Reshaping a nanobody against a Ruegeria histidine kinase

The target is a histidine kinase from Ruegeria, possibly a single domain of it: MATENTMTRDQMQSEALVIKSLLNATMALRNAPDPNDEAILLIEMAHQRSAKLNAALDAVNSQPSAT

The starting binder is a nanobody, numbered sequentially along its chain: QVQLVESGGGLAKPGGSLRLSCVATGTDVSLAFAGWYRQAPGKDRELVAEIFPGGKANYADSVKGRFTISRDDAKNAVYLQMSDLKSEDTAVYYCNIFLRIPIGGGYIIEMYWGQGTRVTVSS

Backbone model:
């Protein structure tokens, strides 16, 4: 069966949505007088999800092509 | 060990209201960031609302003025108050939660999805 790091296409799309949501939230803080702690946390969360998505895409590259 | 419990879905008529709840349990965990997403059959999952650590919220254009996201940090809970429901709000709703998990002198951040709660709006 698939490895434990394998994501479905729906799961990968969900990760992309979460990354977009976190970065949109970060951009909303750009105009705040002192956004540092909240913005840094949001960027760290987006980085974490992006790393997981990238690993999942690497796993897809090792699968046979579907018809 | 973290557990996430979603509730509050069900059947509503157009113009009606529902309140969704998402509660995270675990030793000394705290809510960092949360959102509600939804997925209608045959459609892609989409963001509905999200709430920041400081309590600021963002909404999808399709739900602005009708839905309100809120959080209760003492309970590690996130709520979605849905009002003026429409048939196009019919979907499975998922909470997405980022929690701070204590480790020694600091914390790590972990992300969780709820199992989904169905909302059906029909005449």
């Amino acid at each position: 069966m698939a490895t434990e790091n394998t994501m479905t296409r729906d799961q990968m799309q969900s990760e992309a949505l979460v990354i977009k949501s976190l970065l949109n939230a970060t951009m909303a803080l750009r105009n705040a007088p002192d956004p540092n702690d909240e913005a840094i946390l949001l960027i760290e969360m987006a980085h974490q999800r992006s790393a997981k998505l990238n690993a999942a895409l690497d796993a897809v590259n090792s699968q046979p092509s579907a018809t | 060990q973290v557990q996430l419990v979603e509730s509050g879905g069900g059947l509503a008529k157009p113009g009606g209201s529902l309140r969704l709840s998402c509660v995270a349990t675990g030793t000394d965990v705290s809510l960092a960031f949360a959102g509600w997403y939804r997925q209608a059959p045959g459609k892609d999952r989409e963001l509905v609302a999200e709430i920041f650590p400081g309590g600021k919220a963002n909404y999808a254009d399709s739900v602005k003025g009708r839905f309100t996201i809120s959080r209760d940090d003492a309970k590690n809970a996130v709520y979605l108050q849905m009002s003026d429901l429409k048939s196009e709000d019919t979907a499975v709703y998922y909470c997405n939660i980022f929690l701070r998990i204590p480790i020694g002198g600091g914390y790590i951040i972990e992300m969780y999805w709820g199992q989904g709660t169905r909302v059906t709006v029909s005449s």

The site is mostly helical. It includes the target's hydrophobic Leu17, Val18, Leu22, Ala25, Leu41, Leu42 and Met45, polar Ser21 and acidic Glu38, with a loop around Pro33 alongside. All structures and binding effects here are computer predictions, not measurements. Each round makes substitutions in the working design, the best binder so far, which stays unchanged unless a variant is carried forward.

Problem: In round 1, binder Asn58 (CDR2) grazes target Ala25, and Arg100 (CDR3) grazes target Leu41. What's the predicted effect of p.Asn58Lys with p.Arg100His?

Solution: Negative. The variant cannot be placed confidently on the target. Such light starting contacts do not explain the decline.

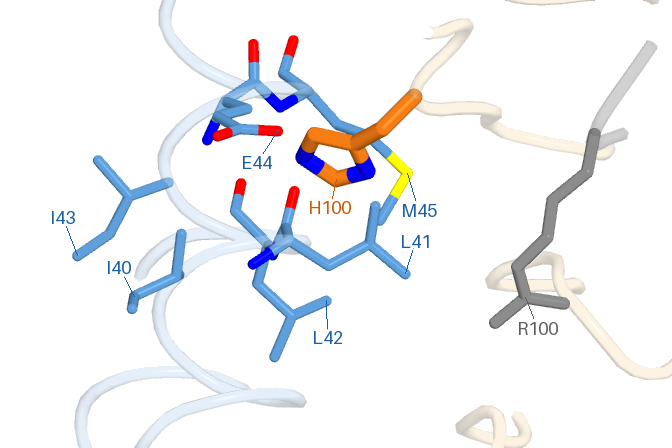
An overlay on the earlier pose shows p.Arg100His near target Leu41 and Met45, with the old side chain gray, the new one orange and the target blue. Only one of the repeated predictions is pictured each time, with dashes for its possible hydrogen bonds; some don't hold up in repeat predictions, and the text doesn't count them.

Problem: In round 2, binder Phe33 (CDR1) rests on target Leu22, Ala25, Leu42 and Met45. Ile109 (CDR3) lies against target Leu41 and Met45, and its backbone hydrogen-bonds to Gln48. Tell me whether p.Phe33Gly with p.Ile109Leu affects binding.

Solution: It seems to: predicted binding weakens, and no reliable pose emerges. Glycine probably leaves a hydrophobic hollow unfilled, though leucine's different branching may also matter.

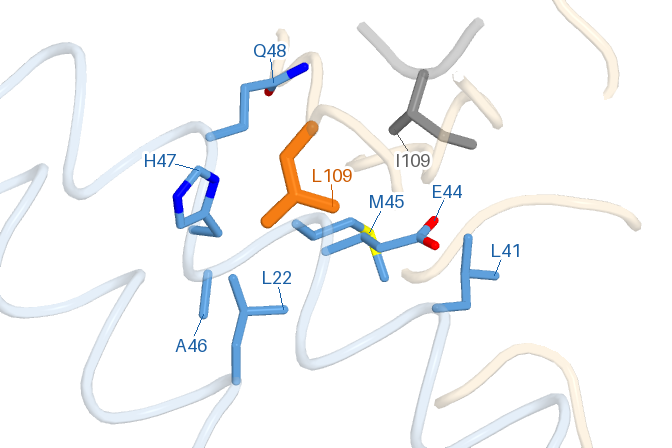
An overlay on the earlier pose shows p.Ile109Leu near target Leu41, Met45 and Gln48.

Problem: In round 3, binder Gly54 (CDR2) only brushes target Glu38. Predict the direction in which p.Gly54Tyr shifts affinity.

Solution: Neither direction; predicted affinity is about the same. The tyrosine finds no lasting partner, and small contact gains and losses elsewhere may cancel. It is not kept.

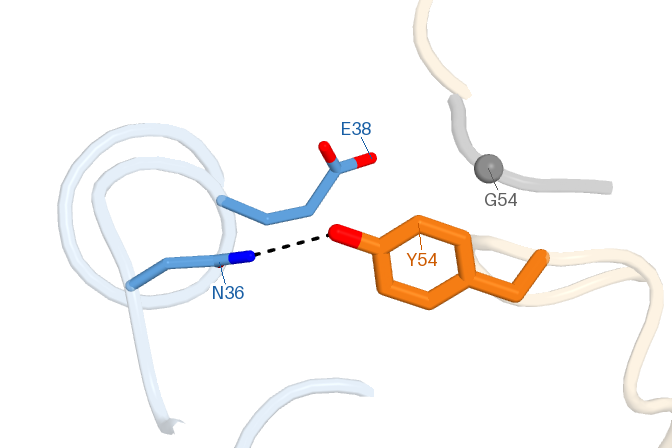
Here p.Gly54Tyr appears with target Asn36 and Glu38.

Problem: In round 4, binder Phe52 (CDR2) sits on target Ala25 and Leu29, while Arg100 skims target Leu41. Choose one label for p.Phe52Tyr with p.Arg100Lys: beneficial, detrimental, or neutral.

Solution: Beneficial, by a large predicted margin. The pose shifts, Tyr52 covers target Asn24, Ala25 and Ala28, and Lys100 forms a salt bridge with target Glu38. The new seating and charge pair may outweigh several lost contacts and the approach of binder Asp44 to the like-charged target Asp10. Neither substitution can take sole credit, and both enter the working design.

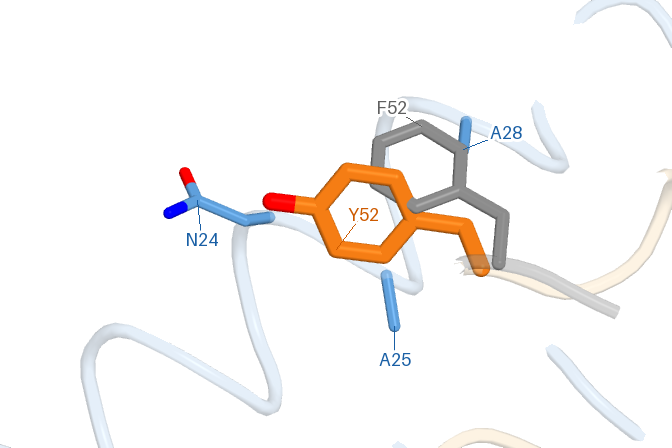
With the old binder overlaid on the new pose, p.Phe52Tyr appears beside target Asn24, Ala25 and Ala28.

Problem: In round 5, binder Tyr52 covers target Asn24, Ala25 and Ala28, and Phe98 (CDR3) presses on target Leu22 and Met45. What's the predicted effect of p.Tyr52Ala with p.Phe98Tyr?

Solution: Strongly negative, with no dependable pose. Alanine gives up a broad ring, and the added hydroxyl at 98 may sit poorly among nonpolar side chains. Either could be responsible.

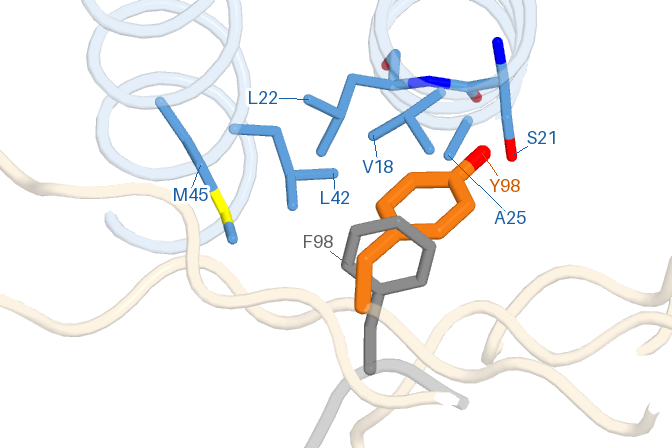
An overlay on the earlier pose shows p.Phe98Tyr near target Val18, Leu22 and Met45.

Problem: In round 6, binder Ala32 (CDR1) hardly reaches target Glu38, and Tyr52 lies over target Asn24, Ala25 and Ala28. Tell me whether p.Ala32Pro with p.Tyr52Leu affects binding.

Solution: It seems to: modelled binding weakens. The binder shifts, putting Pro32 on target Leu41 and Met45, and Leu52 on target Ala25, Leu29 and Leu42. Binder Phe33 trades target Ala25 for Met45, and binder Arg45 loses a backbone hydrogen bond to target Gln13. The new hydrophobic contacts apparently come with a poorer overall fit.

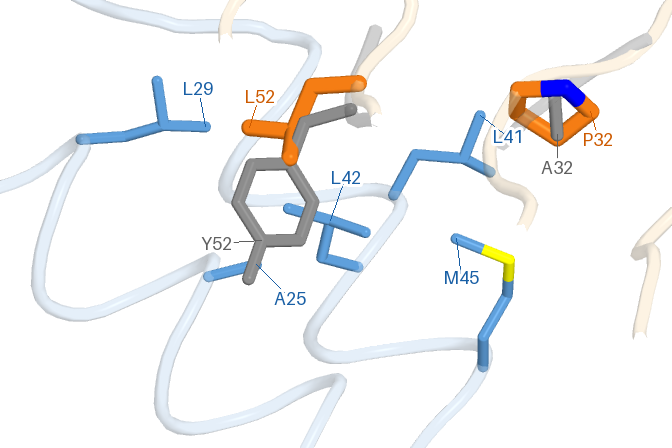
With the old binder overlaid on the new pose, p.Tyr52Leu and p.Ala32Pro appear beside target Ala25, Leu29, Leu41, Leu42 and Met45.

Problem: In round 7, binder Ala32 skims target Glu38, and Gly54 has no consistent partner. Predict the direction in which p.Ala32Leu with p.Gly54Tyr shifts affinity.

Solution: Upward; predicted affinity rises. Leu32 reaches target Glu38 and Leu42, while Tyr54 just brushes target Leu29 and Asn36. Leucine plausibly fills space that alanine leaves open, but round 3 tests the tyrosine in a different pose and cannot settle the credit. Both are carried forward.

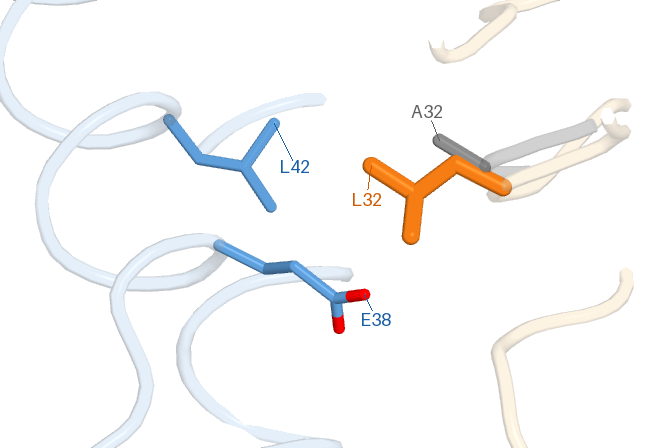
Here p.Ala32Leu appears with target Glu38 and Leu42.

Problem: In round 8, binder Tyr107 (CDR3) leans on target Leu41. Choose one label for p.Tyr107Arg: beneficial, detrimental, or neutral.

Solution: Detrimental, and strongly so in the prediction, which yields no trustworthy pose. A flexible, charged side chain is probably a poor replacement for a ring against leucine.

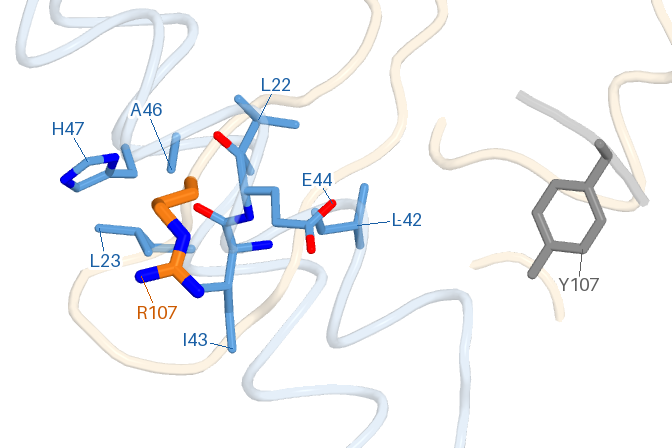
An overlay on the earlier pose shows p.Tyr107Arg near target Leu42, Ile43 and Ala46.

Problem: In round 9, binder Lys100 lies against target Glu38 in a salt bridge, and Met111 (CDR3) rests on target Val18. What's the predicted effect of p.Lys100Arg with p.Met111Asn?

Solution: Strongly negative. The binder finds no convincing placement. Arginine preserves the charge, whereas asparagine swaps a hydrophobic contact for a short polar group. That makes position 111 the likelier cause, though this round alone cannot show it.

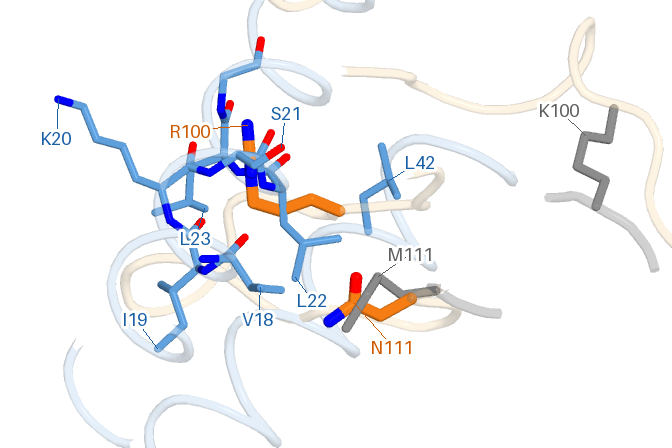
An overlay on the earlier pose shows p.Lys100Arg and p.Met111Asn near target Val18, Leu22 and Leu42.

Problem: In round 10, binder Glu50 (CDR2) touches and hydrogen-bonds to target Ser21, and Asn58 grazes target Asn24. Tell me whether p.Glu50Ile with p.Asn58His affects binding.

Solution: It seems to: predicted binding weakens sharply. Ile50 scarcely meets the serine, and His58 holds no stable contact. Isoleucine's side chain cannot accept a hydrogen bond, which may explain the drop, although the histidine could contribute.

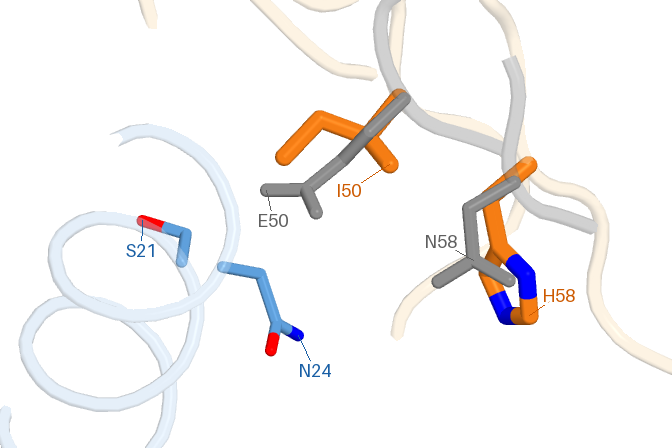
Here p.Glu50Ile and p.Asn58His appear with target Ser21 and Asn24.

Problem: In round 11, binder Phe33 contacts target Ser21, Leu22, Ala25 and Leu42, and Phe98 contacts target Val18, Leu22 and Met45. Predict the direction in which p.Phe33Ile with p.Phe98Lys shifts affinity.

Solution: Downward; predicted affinity falls steeply, and the pose is uncertain. Two rings vanish from around target Leu22. Isoleucine may cover too little surface, and lysine would bring a charge into a greasy patch.

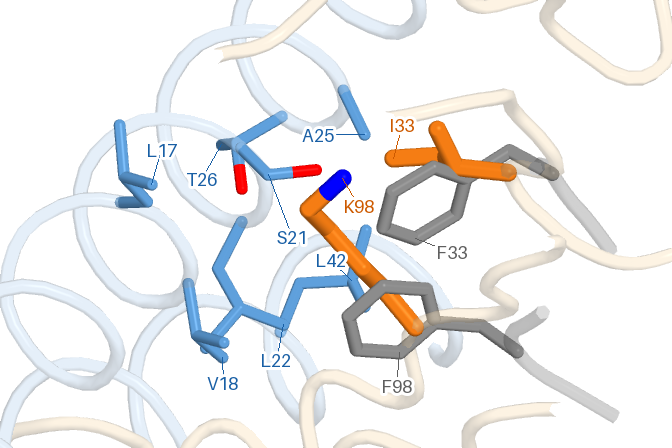
An overlay on the earlier pose shows p.Phe33Ile and p.Phe98Lys near target Val18, Leu22, Ala25 and Leu42.

Problem: In round 12, binder Tyr107 sits against target Leu41. Choose one label for p.Tyr107Lys: beneficial, detrimental, or neutral.

Solution: Detrimental, with a large predicted loss and no reliable pose. Lysine and arginine each fare badly here on their own, suggesting that a long cationic chain cannot do the ring's job.

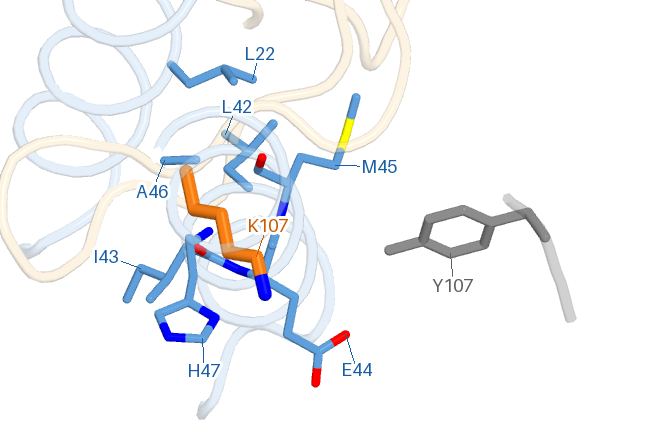
An overlay on the earlier pose shows p.Tyr107Lys near target Leu42, Met45 and Ala46.

Problem: In round 13, binder Tyr52 spans target Asn24, Ala25 and Ala28. What's the predicted effect of p.Tyr52Phe?

Solution: Neutral. Phenylalanine covers the same residues, while binder Glu50 moves its hydrogen bond from target Ser21 to Asn24. The hydroxyl appears dispensable in this setting, so the ring probably does the work. The working design keeps tyrosine.

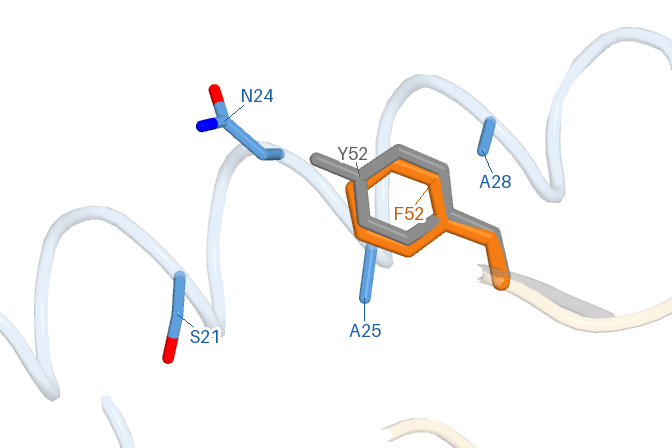
Here p.Tyr52Phe appears with target Ser21, Asn24, Ala25 and Ala28.

Problem: In round 14, binder Leu32 touches target Glu38 and Leu42, and Lys100 pairs with that same glutamate. Tell me whether p.Leu32Lys with p.Lys100Asn affects binding.

Solution: It seems to: computed binding weakens greatly. Lys32 takes over the salt bridge, but the contact with target Leu42 goes and Asn100 has no regular partner. Moving the charge apparently does not make up for what the two positions give up.

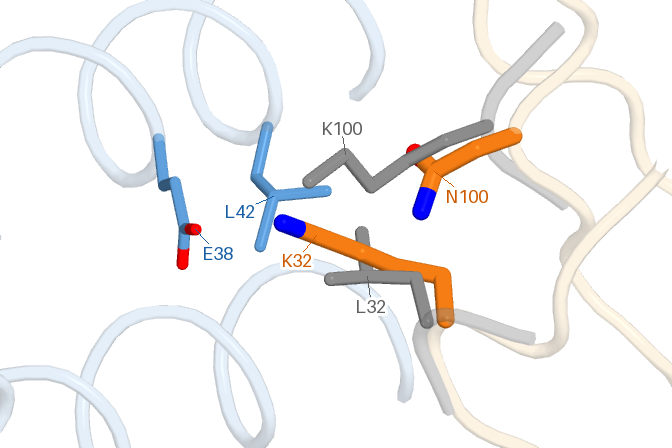
Here p.Leu32Lys and p.Lys100Asn appear with target Glu38 and Leu42.

Problem: In round 15, binder Lys100 rests against target Glu38 and forms a salt bridge with it. Predict the direction in which p.Lys100Arg shifts affinity.

Solution: Upward; predicted affinity rises, and the substitution is carried forward. Arginine keeps the salt bridge. Binder Tyr107 leaves target Leu41 and hydrogen-bonds to Glu38, which binder Leu32 no longer touches, and binder Tyr54 gains a hydrogen bond to the backbone of target Pro33. Arginine's broader head group may support this richer polar network.

This result points to p.Met111Asn as the trouble in round 9. Since neither Lys100 nor the Tyr52 hydroxyl now looks necessary, the large gain in round 4 remains partly unexplained.

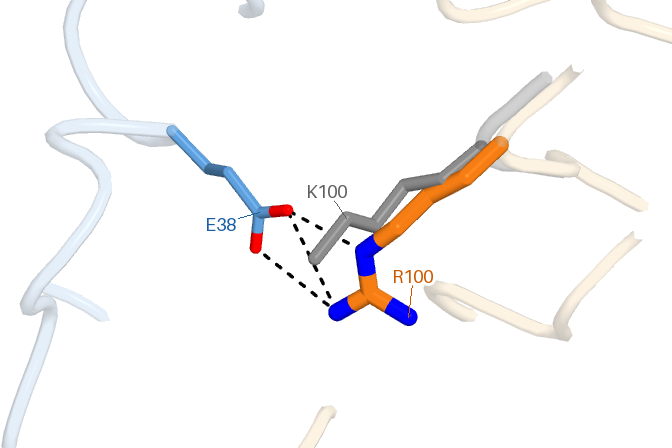
Here p.Lys100Arg appears with target Glu38.

Problem: In round 16, binder Tyr52 covers target Asn24, Ala25 and Ala28, while Tyr107 touches and hydrogen-bonds to target Glu38. Choose one label for p.Tyr52Ser with p.Tyr107Ala: beneficial, detrimental, or neutral.

Solution: Detrimental, by a wide predicted margin. Neither small residue keeps a contact, probably for lack of reach. Binder Tyr54 also loses its hydrogen bond to target Pro33, and binder Met111 parts from target Val18.

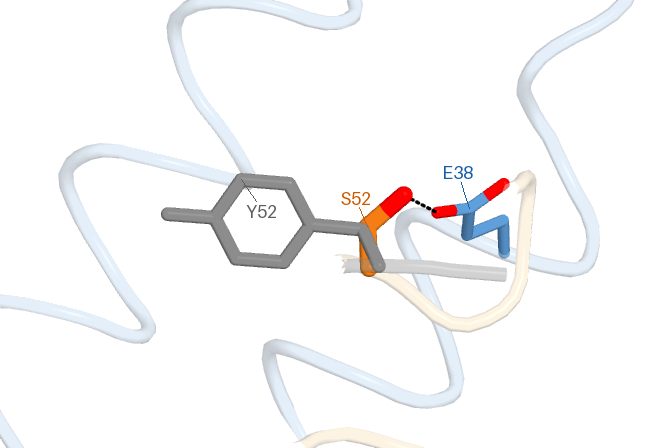
With the old binder overlaid on the new pose, p.Tyr52Ser is shown with target Glu38.

Problem: In round 17, binder Tyr54 lies on target Ala32 and Pro33 and hydrogen-bonds to the proline's backbone, while Met111 rests on target Val18. What's the predicted effect of p.Tyr54Gly with p.Met111Pro?

Solution: Negative. Gly54 has no lasting contact, and Pro111 meets target Arg49 instead of Val18. Losing the hold on the target's loop, the valine contact or both may account for the decline.

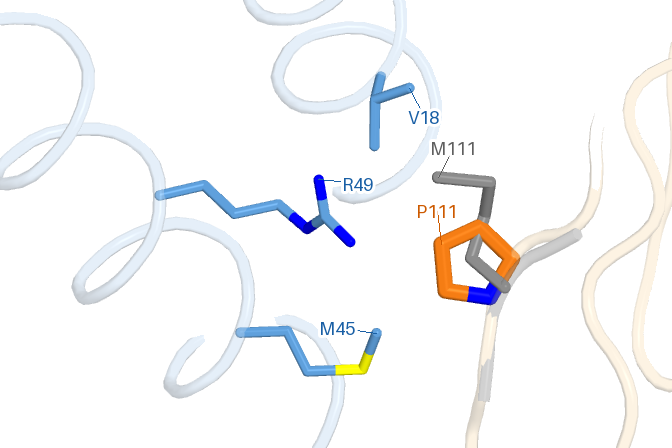
Here p.Met111Pro appears with target Val18, Met45 and Arg49.

The best design overall is the one from round 15: QVQLVESGGGLAKPGGSLRLSCVATGTDVSLLFAGWYRQAPGKDRELVAEIYPYGKANYADSVKGRFTISRDDAKNAVYLQMSDLKSEDTAVYYCNIFLRIPIGGGYIIEMYWGQGTRVTVSS

It differs from the start by p.Ala32Leu, p.Phe52Tyr and p.Gly54Tyr, with position 100 back at arginine. It is predicted to bind far better than the starting nanobody, through a confidently modelled interface.

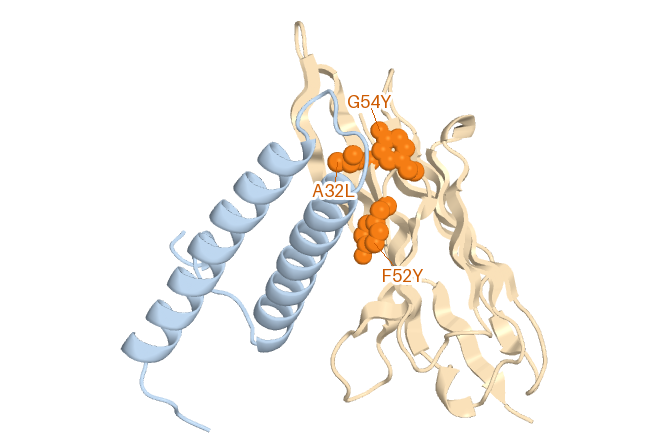
The whole final complex shows the target in pale blue and the binder in pale orange, with side chains that differ from the start as orange spheres.

The predictions favor a binder that covers this target's hydrophobic helical face with large nonpolar side chains. Binder Phe33 and Phe98 flank target Leu22, Leu32 meets target Leu42, Ile109 lies on target Leu41, Leu42 and Met45, and Met111 and Trp113 cover target Val18. Binder position 52 appears to want an aromatic ring, tyrosine or phenylalanine, over target Asn24, Ala25 and Ala28.

Around that core, they favor matched polar partners: binder Arg100 and Tyr107 for target Glu38, binder Glu50 for target Ser21 or Asn24, and binder Tyr54 for the backbone of target Pro33. The clearest things to avoid are lysine or arginine at binder position 107 and asparagine at 111. The predictions also disfavor shrinking the rings at 33, 52 and 107, adding polarity at 98, removing the acid at 50 and moving the positive charge from 100 to 32, although those lessons rest on paired substitutions and are less certain.